Mutating a minibinder against YafQ

We start with a helical minibinder of 74 residues, which lays its second and third helices against YafQ, a putative toxin from Pasteurellaceae. All the structures and binding effects that follow are computed, and none is measured.

Target: MSEEKPLKVSYSKQFVRDLTDLAKRSPNVLIGSKYITAIHCLLNRLPLPENYQDHALVGEWKGYRDCHIQGDLVLIYQYVIQDEFDELKFSRLNIHSQTALK

Starting design: SMIEELEKELDKLMEELKELIKNGASKEEIVEKILELQLVAAKYFKQLILEGFSEKEIEEAFSKYKKKFLKIFQ

Co-folded model of the target and the binder:
């Protein structure tokens, strides 16, 4: 069987801001096993472990997914199907109350 | 070995990140470097699993990079 469709990674402007803010306040989270496990699973198109509570969002966030990294920290992401490649888009990395998903 | 190559790449990226911050690089430059580092860290994680390292051994392997990373942002 031929190899899987290529996966490209992209980031929203808000994700860049979220990542910068998190690096200042809790940098060890960004290289921690819980976050890196999530990155590993998403890059390899593997299901996230059950405790991440990975789920599809609705309403204006339809098409996005929410997973819980640790505490109240969530990662909002999306897989986008394209013709020659798939895209993994990181949209938010912040506490749930700050992601406008209330 | 693959593990040693990934460790060298992580060390290189850590030093590059440290220099970017020291030199007052833009927010975008710093974030791009952090994201490069995280992608390599995920490859390292995957390689450790493939070579049969236990959860405890993987955590120990990552502890030095966690310490280095935290120090960059002090």
């Amino acid at each position: 069987m031929s190899e899987e469709k290529p996966l490209k990674v992209s980031y929203s402007k808000q994700f860049v801001r979220d990542l910068t803010d998190l690096a200042k306040r809790s940098p060890n989270v960004l290289i921690g096993s819980k976050y890196i496990t999530a990155i590993h699973c998403l890059l390899n198109r593997l299901p996230l472990p059950e405790n991440y509570q990975d789920h599809a969002l609705v309403g204006e966030w339809k098409g996005y997914r929410d997973c819980h990294i640790q505490g109240d920290l969530v990662l909002i992401y999306q897989y986008v199907i394209q013709d020659e490649f798939d895209e993994l888009k990181f949209s938010r990395l912040n506490i749930h109350s700050q992601t406008a998903l209330k | 070995s693959m593990i040693e190559e990934l460790e060298k790449e992580l060390d290189k990226l850590m030093e590059e990140l440290k220099e970017l911050i020291k030199n007052g690089a833009s927010k975008e430059e710093i974030v791009e470097k952090i994201l490069e580092l995280q992608l390599v860290a995920a490859k390292y994680f995957k390689q450790l699993i493939l070579e049969g390292f236990s959860e405890k051994e993987i955590e120990e392997a990552f502890s030095k990079y966690k310490k280095k990373f935290l120090k960059i942002f002090q």

Along binder helix 2, V31, I34 and L35 gather around target L19, and Q38 hydrogen-bonds to the backbone of target L30. Farther on, binder A42, F45 and K46 meet the target helix that carries I36, H40 and N44. From helix 3, binder F69 and F73 cover a nonpolar patch formed by target A23, P27, L30 and I31. Every mutation is in the binder, and each mutant is made from the best design so far and compared with it.

1. V31L+E59S ranks far worse, so we keep the starting design. Binder V31 rests against target V16, L19 and T20, while E59, on helix 3, has no stable partner. The mutant cannot be placed reliably on the target. Leucine may crowd the interface, but the two mutations are not tested separately.

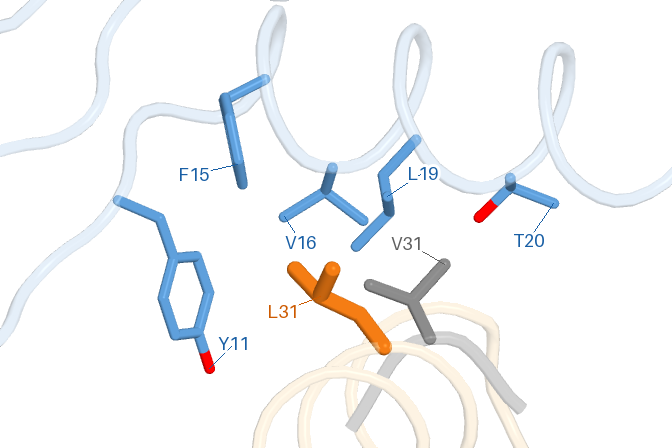
V31L beside target Y11, F15, V16, L19 and T20, with the old side chain gray, the new one orange and target residues blue. Dashes in these pictures mark polar contacts in a single prediction; the text goes by what most predictions agree on, which may be fewer bonds.

2. K66W is predicted to be deleterious and is dropped. On helix 3, lysine lies against target I31, whereas tryptophan meets target N28. Binder A42 also loses touch with target H40. The rigid ring may be a poor substitute for lysine's flexible chain.

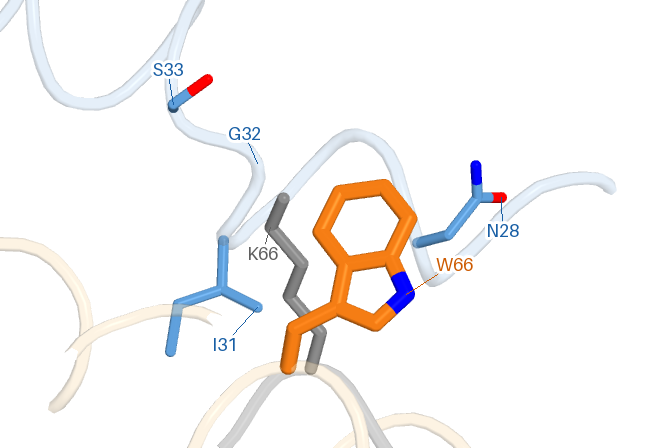
K66W with target N28, I31, G32 and S33.

3. F45V ranks far better and becomes the best design so far. The smaller valine touches the same target residues as phenylalanine, I36 and H40. Elsewhere, binder V31 loses target L19 and binder Q38 loses target Y35, so the contacts do not explain the gain.

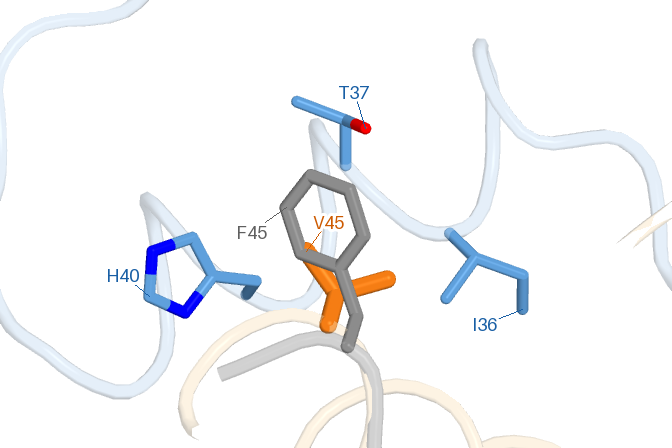
F45V beside target I36, T37 and H40.

4. L35F makes binding less likely, by the model, and is set aside. Leucine touches target Y11 and L19, while phenylalanine reaches target V9, Y11, F15 and F90. Although other contacts form too, binder I34 and L37 lose target L19 and I31, respectively. Fitting the ring may come at its neighbours' expense.

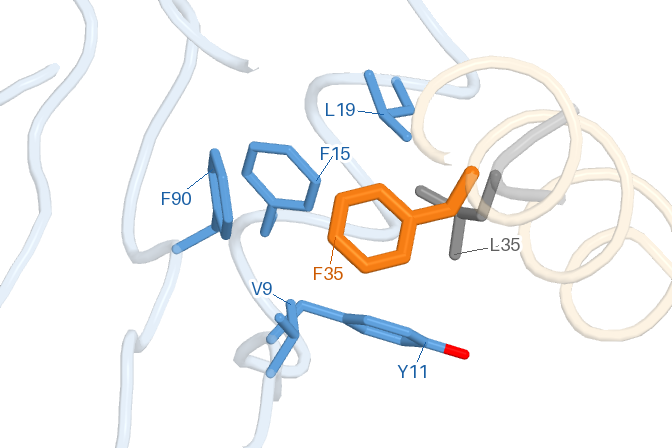
L35F among target V9, Y11, F15, L19 and F90.

5. A42S+Y65L is predicted to be beneficial, and both mutations are carried forward. Serine adds a hydroxyl but sits against target I39 and H40 just as alanine does. On helix 3, leucine only grazes target I31, like the tyrosine it replaces. No new contact accounts for the improvement, and we cannot credit either mutation alone.

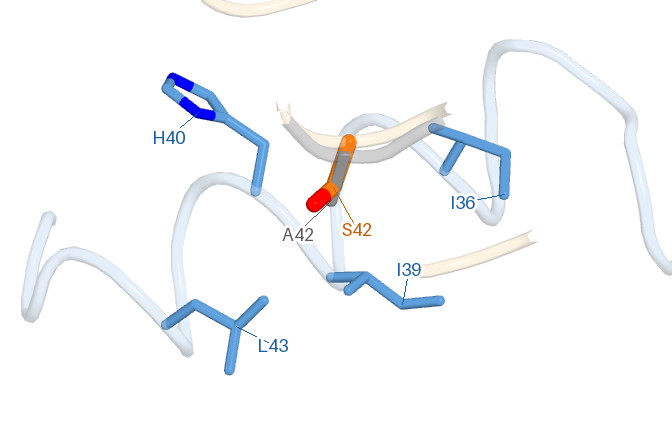
A42S near target I36, I39, H40 and L43.

6. E60K ranks about the same and is not kept. Neither glutamate nor lysine makes lasting contact with the target from this spot on helix 3, which probably explains why reversing the charge matters so little.

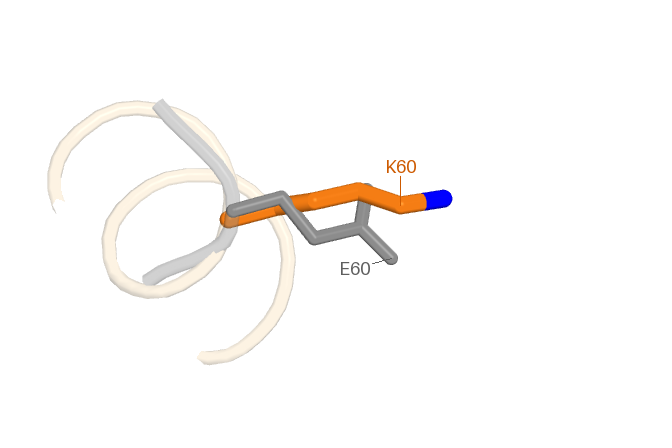
E60K, with no target residue close enough to draw.

7. V31G+V45F ranks better, giving a new best design so far. Where V31 leans on target V16, glycine makes a backbone hydrogen bond to target T20. Binder K27 gains its own backbone hydrogen bond to that threonine and a salt bridge to target D21. The restored F45 touches target I36 and H40, where valine by now reaches only the histidine, though binder Q38 and A41 lose target I36. Removing the side chain at 31 plausibly lets helix 2 approach more closely, but the outcome belongs to the pair.

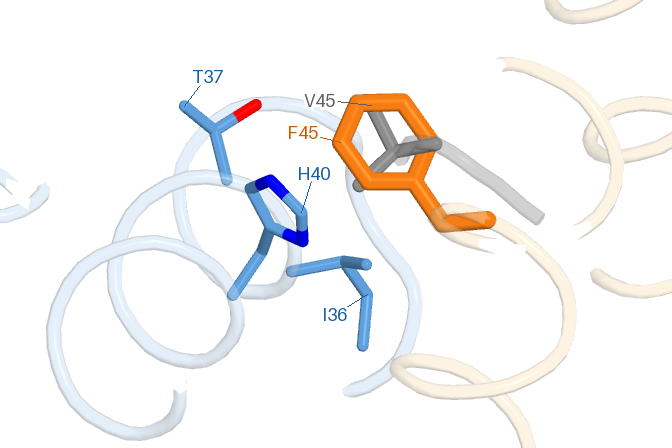
V45F alongside target I36, T37 and H40.

8. L35F, on this new background, is predicted to be neutral, and leucine stays. Leucine now reaches target Y11, F15 and F90, and the ring adds target V9 and L19. This time the neighbours lose nothing, which may be why the earlier penalty disappears.

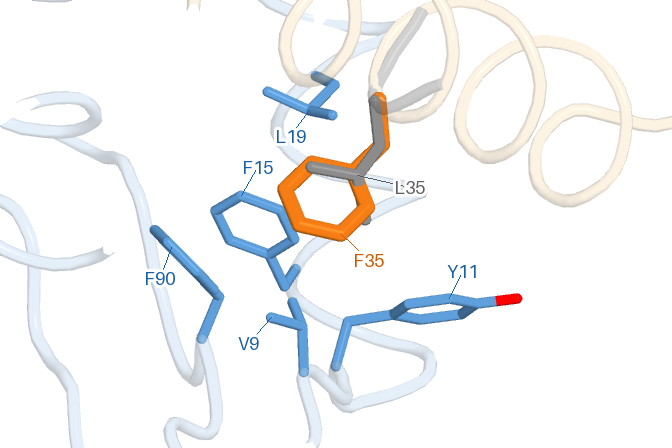
L35F with target V9, Y11, F15, L19 and F90.

9. With F69H, the design is far less likely to bind, by the model, so we retain phenylalanine. Its ring covers target P27, L30 and I31, whereas histidine finds no consistent partner. The likely lesson is that a polar ring suits this hydrophobic patch poorly.

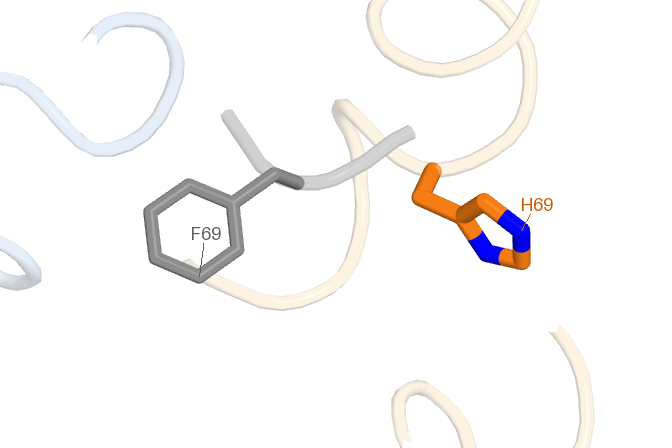
F69H, with the old binder laid onto the new pose and no target residue near enough to draw.

10. K27H is predicted to be harmless, but is not adopted. Histidine keeps the backbone hydrogen bond to target T20, replaces the salt bridge to target D21 with a hydrogen bond, and touches target R17. Lysine's close approach to the like-charged target K24 also goes, so gains and losses may cancel.

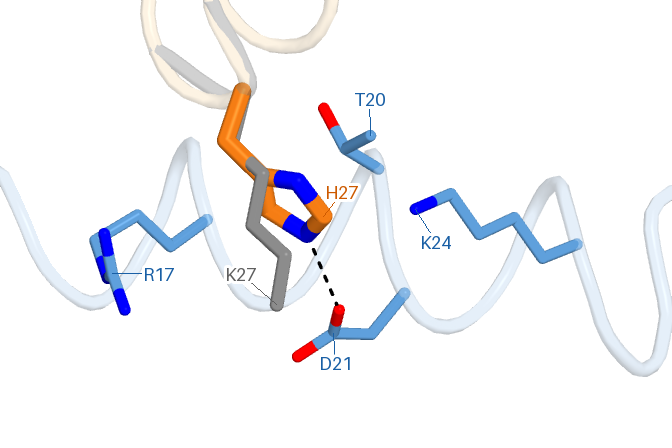
K27H near target R17, T20, D21 and K24.

11. F73W ranks level with the best design so far, which stands. Both rings lie over target A23 and P27, and tryptophan also reaches target K24. The extra surface at the end of helix 3 seems to add little.

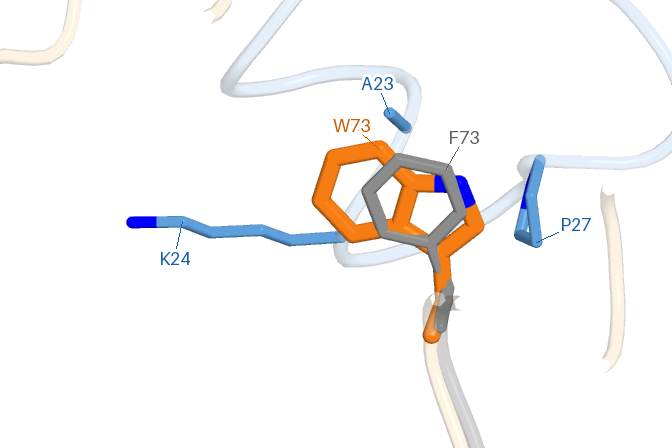
F73W beside target A23, K24 and P27.

12. S42F is predicted to be harmful and is discarded. Serine by now only brushes target I36, I39, H40 and L43, and phenylalanine presses against the first three. Farther back along helix 2, binder E28 loses target V16, and binder E32 loses its hydrogen bond to target Y11. The added bulk may shift the helix.

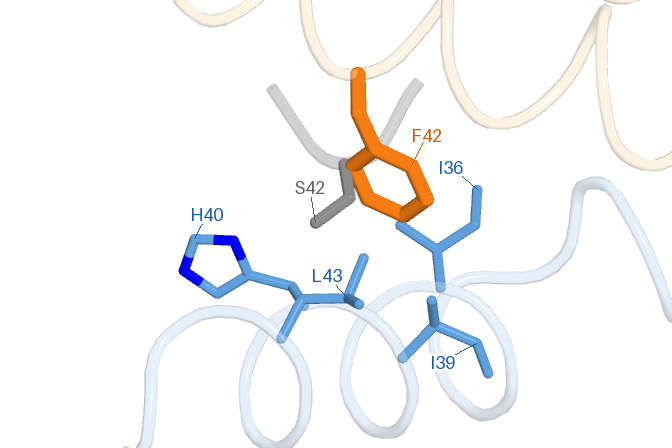
S42F among target I36, I39, H40 and L43.

13. S42T+F69L leaves the ranking essentially unchanged, and neither mutation is kept. Threonine settles against target I39 and H40, while leucine preserves phenylalanine's contacts with target P27, L30 and I31. Set beside F69H, this suggests that position 69 needs hydrophobicity more than it needs a ring.

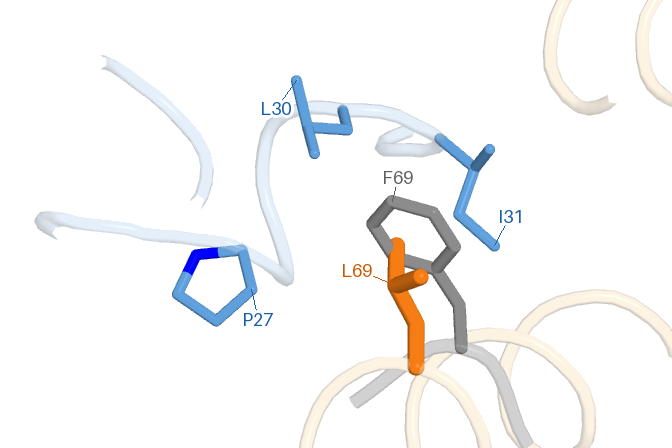
F69L with target P27, L30 and I31.

14. The S42A+F73Y mutant is about as likely to bind, by the model, and is not carried forward. Alanine rests on target I39 in place of serine's glancing contacts, and tyrosine covers target A23 and P27 as phenylalanine does. The serine hydroxyl looks dispensable, unless the two mutations offset each other.

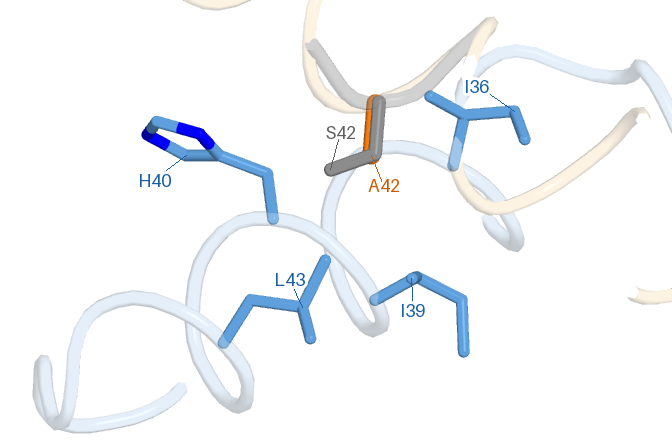
S42A beside target I36, I39, H40 and L43.

15. K46R+L65F is predicted to be neutral, so the best design so far holds. Like lysine, arginine is long enough to lie along target H40 and donate a hydrogen bond to target N44. Leucine at 65 now sits against target I31, which phenylalanine only skims, and binder L37 loses that same partner without evident net cost.

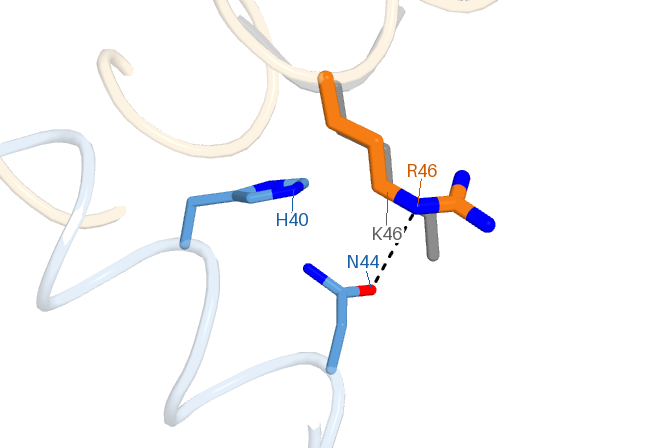
K46R next to target H40 and N44.

16. G31A ranks far worse, and glycine remains. Alanine touches target V16, but the backbone hydrogen bond to target T20 disappears. Binder K27 also loses its hold on target T20 and its salt bridge to target D21. Here position 31 changes alone, and a single methyl group appears enough to disrupt this polar network.

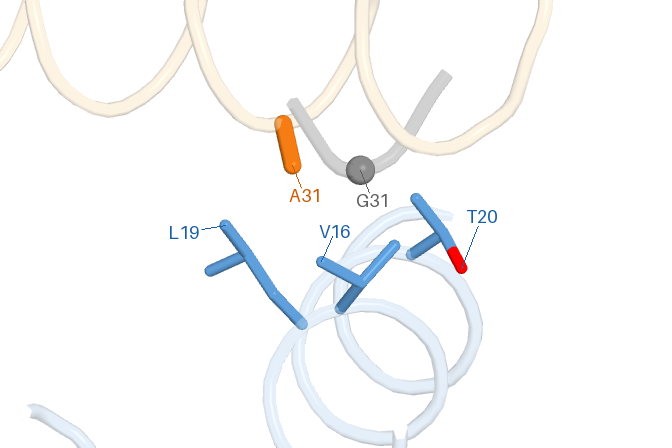
G31A with target V16, L19 and T20.

17. For F73M the prediction is neutral, and we stay with phenylalanine. Methionine's flexible, nonpolar chain meets the same target residues, A23 and P27, so an aromatic ring seems optional here.

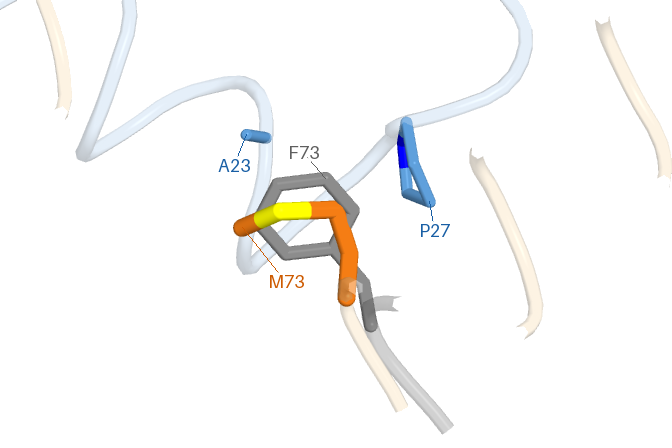
F73M alongside target A23 and P27.

18. G31Y+L65F is predicted to be strongly deleterious and is rejected. Tyrosine trades glycine's hydrogen bond to target T20 for contact with target V16, and binder K27 again loses target T20 and D21. Phenylalanine at 65 touches target I31 more lightly than leucine does. Since L65F is tolerated alongside K46R, and G31A breaks the same bonds, tyrosine is the likelier cause.

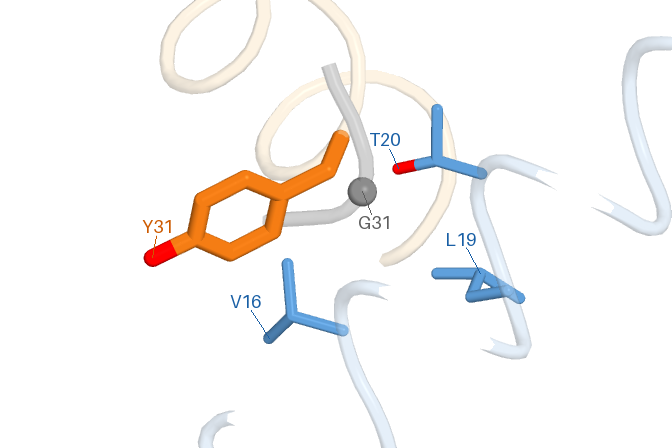
G31Y near target V16, L19 and T20.

The best design overall is mutant 7, which ranks far better than the start and has a confidently predicted interface. Because position 45 returns to phenylalanine, its net change is V31G+A42S+Y65L.

Final design: SMIEELEKELDKLMEELKELIKNGASKEEIGEKILELQLVASKYFKQLILEGFSEKEIEEAFSKLKKKFLKIFQ

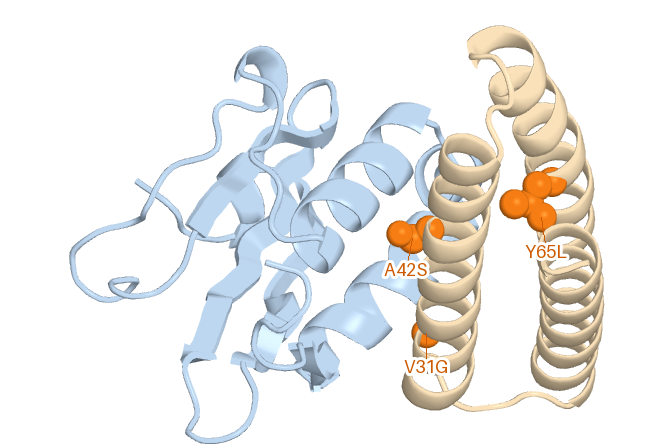
The whole final complex, with the target pale blue, the binder pale orange and side chains that differ from the start as orange spheres.

So what does YafQ want from a binder? At the beginning of helix 2, the predictions favor glycine at 31, with its backbone bonded to target T20, and lysine or histidine at 27 to engage target D21. Nearby in the final model, binder E28 pairs with target R17 and binder E32 bonds to target Y11, while binder Q38 bonds to target L30 and Y35, though these binder positions are untested.

Farther along, the predictions favor leucine at 35 against the target's aromatic cluster, a small residue at 42, and a long hydrogen-bond donor at 46 for target N44. Position 45 is unsettled, since valine ranks far better in the starting design, yet the best design carries phenylalanine. On helix 3, they favor a hydrophobic residue at 69 over target P27, L30 and I31, and accept an aromatic residue or methionine at 73.

The changes to avoid, by these predictions, are adding a side chain to G31, placing a bulky ring at 42 or 66, and putting a polar residue such as histidine at 69.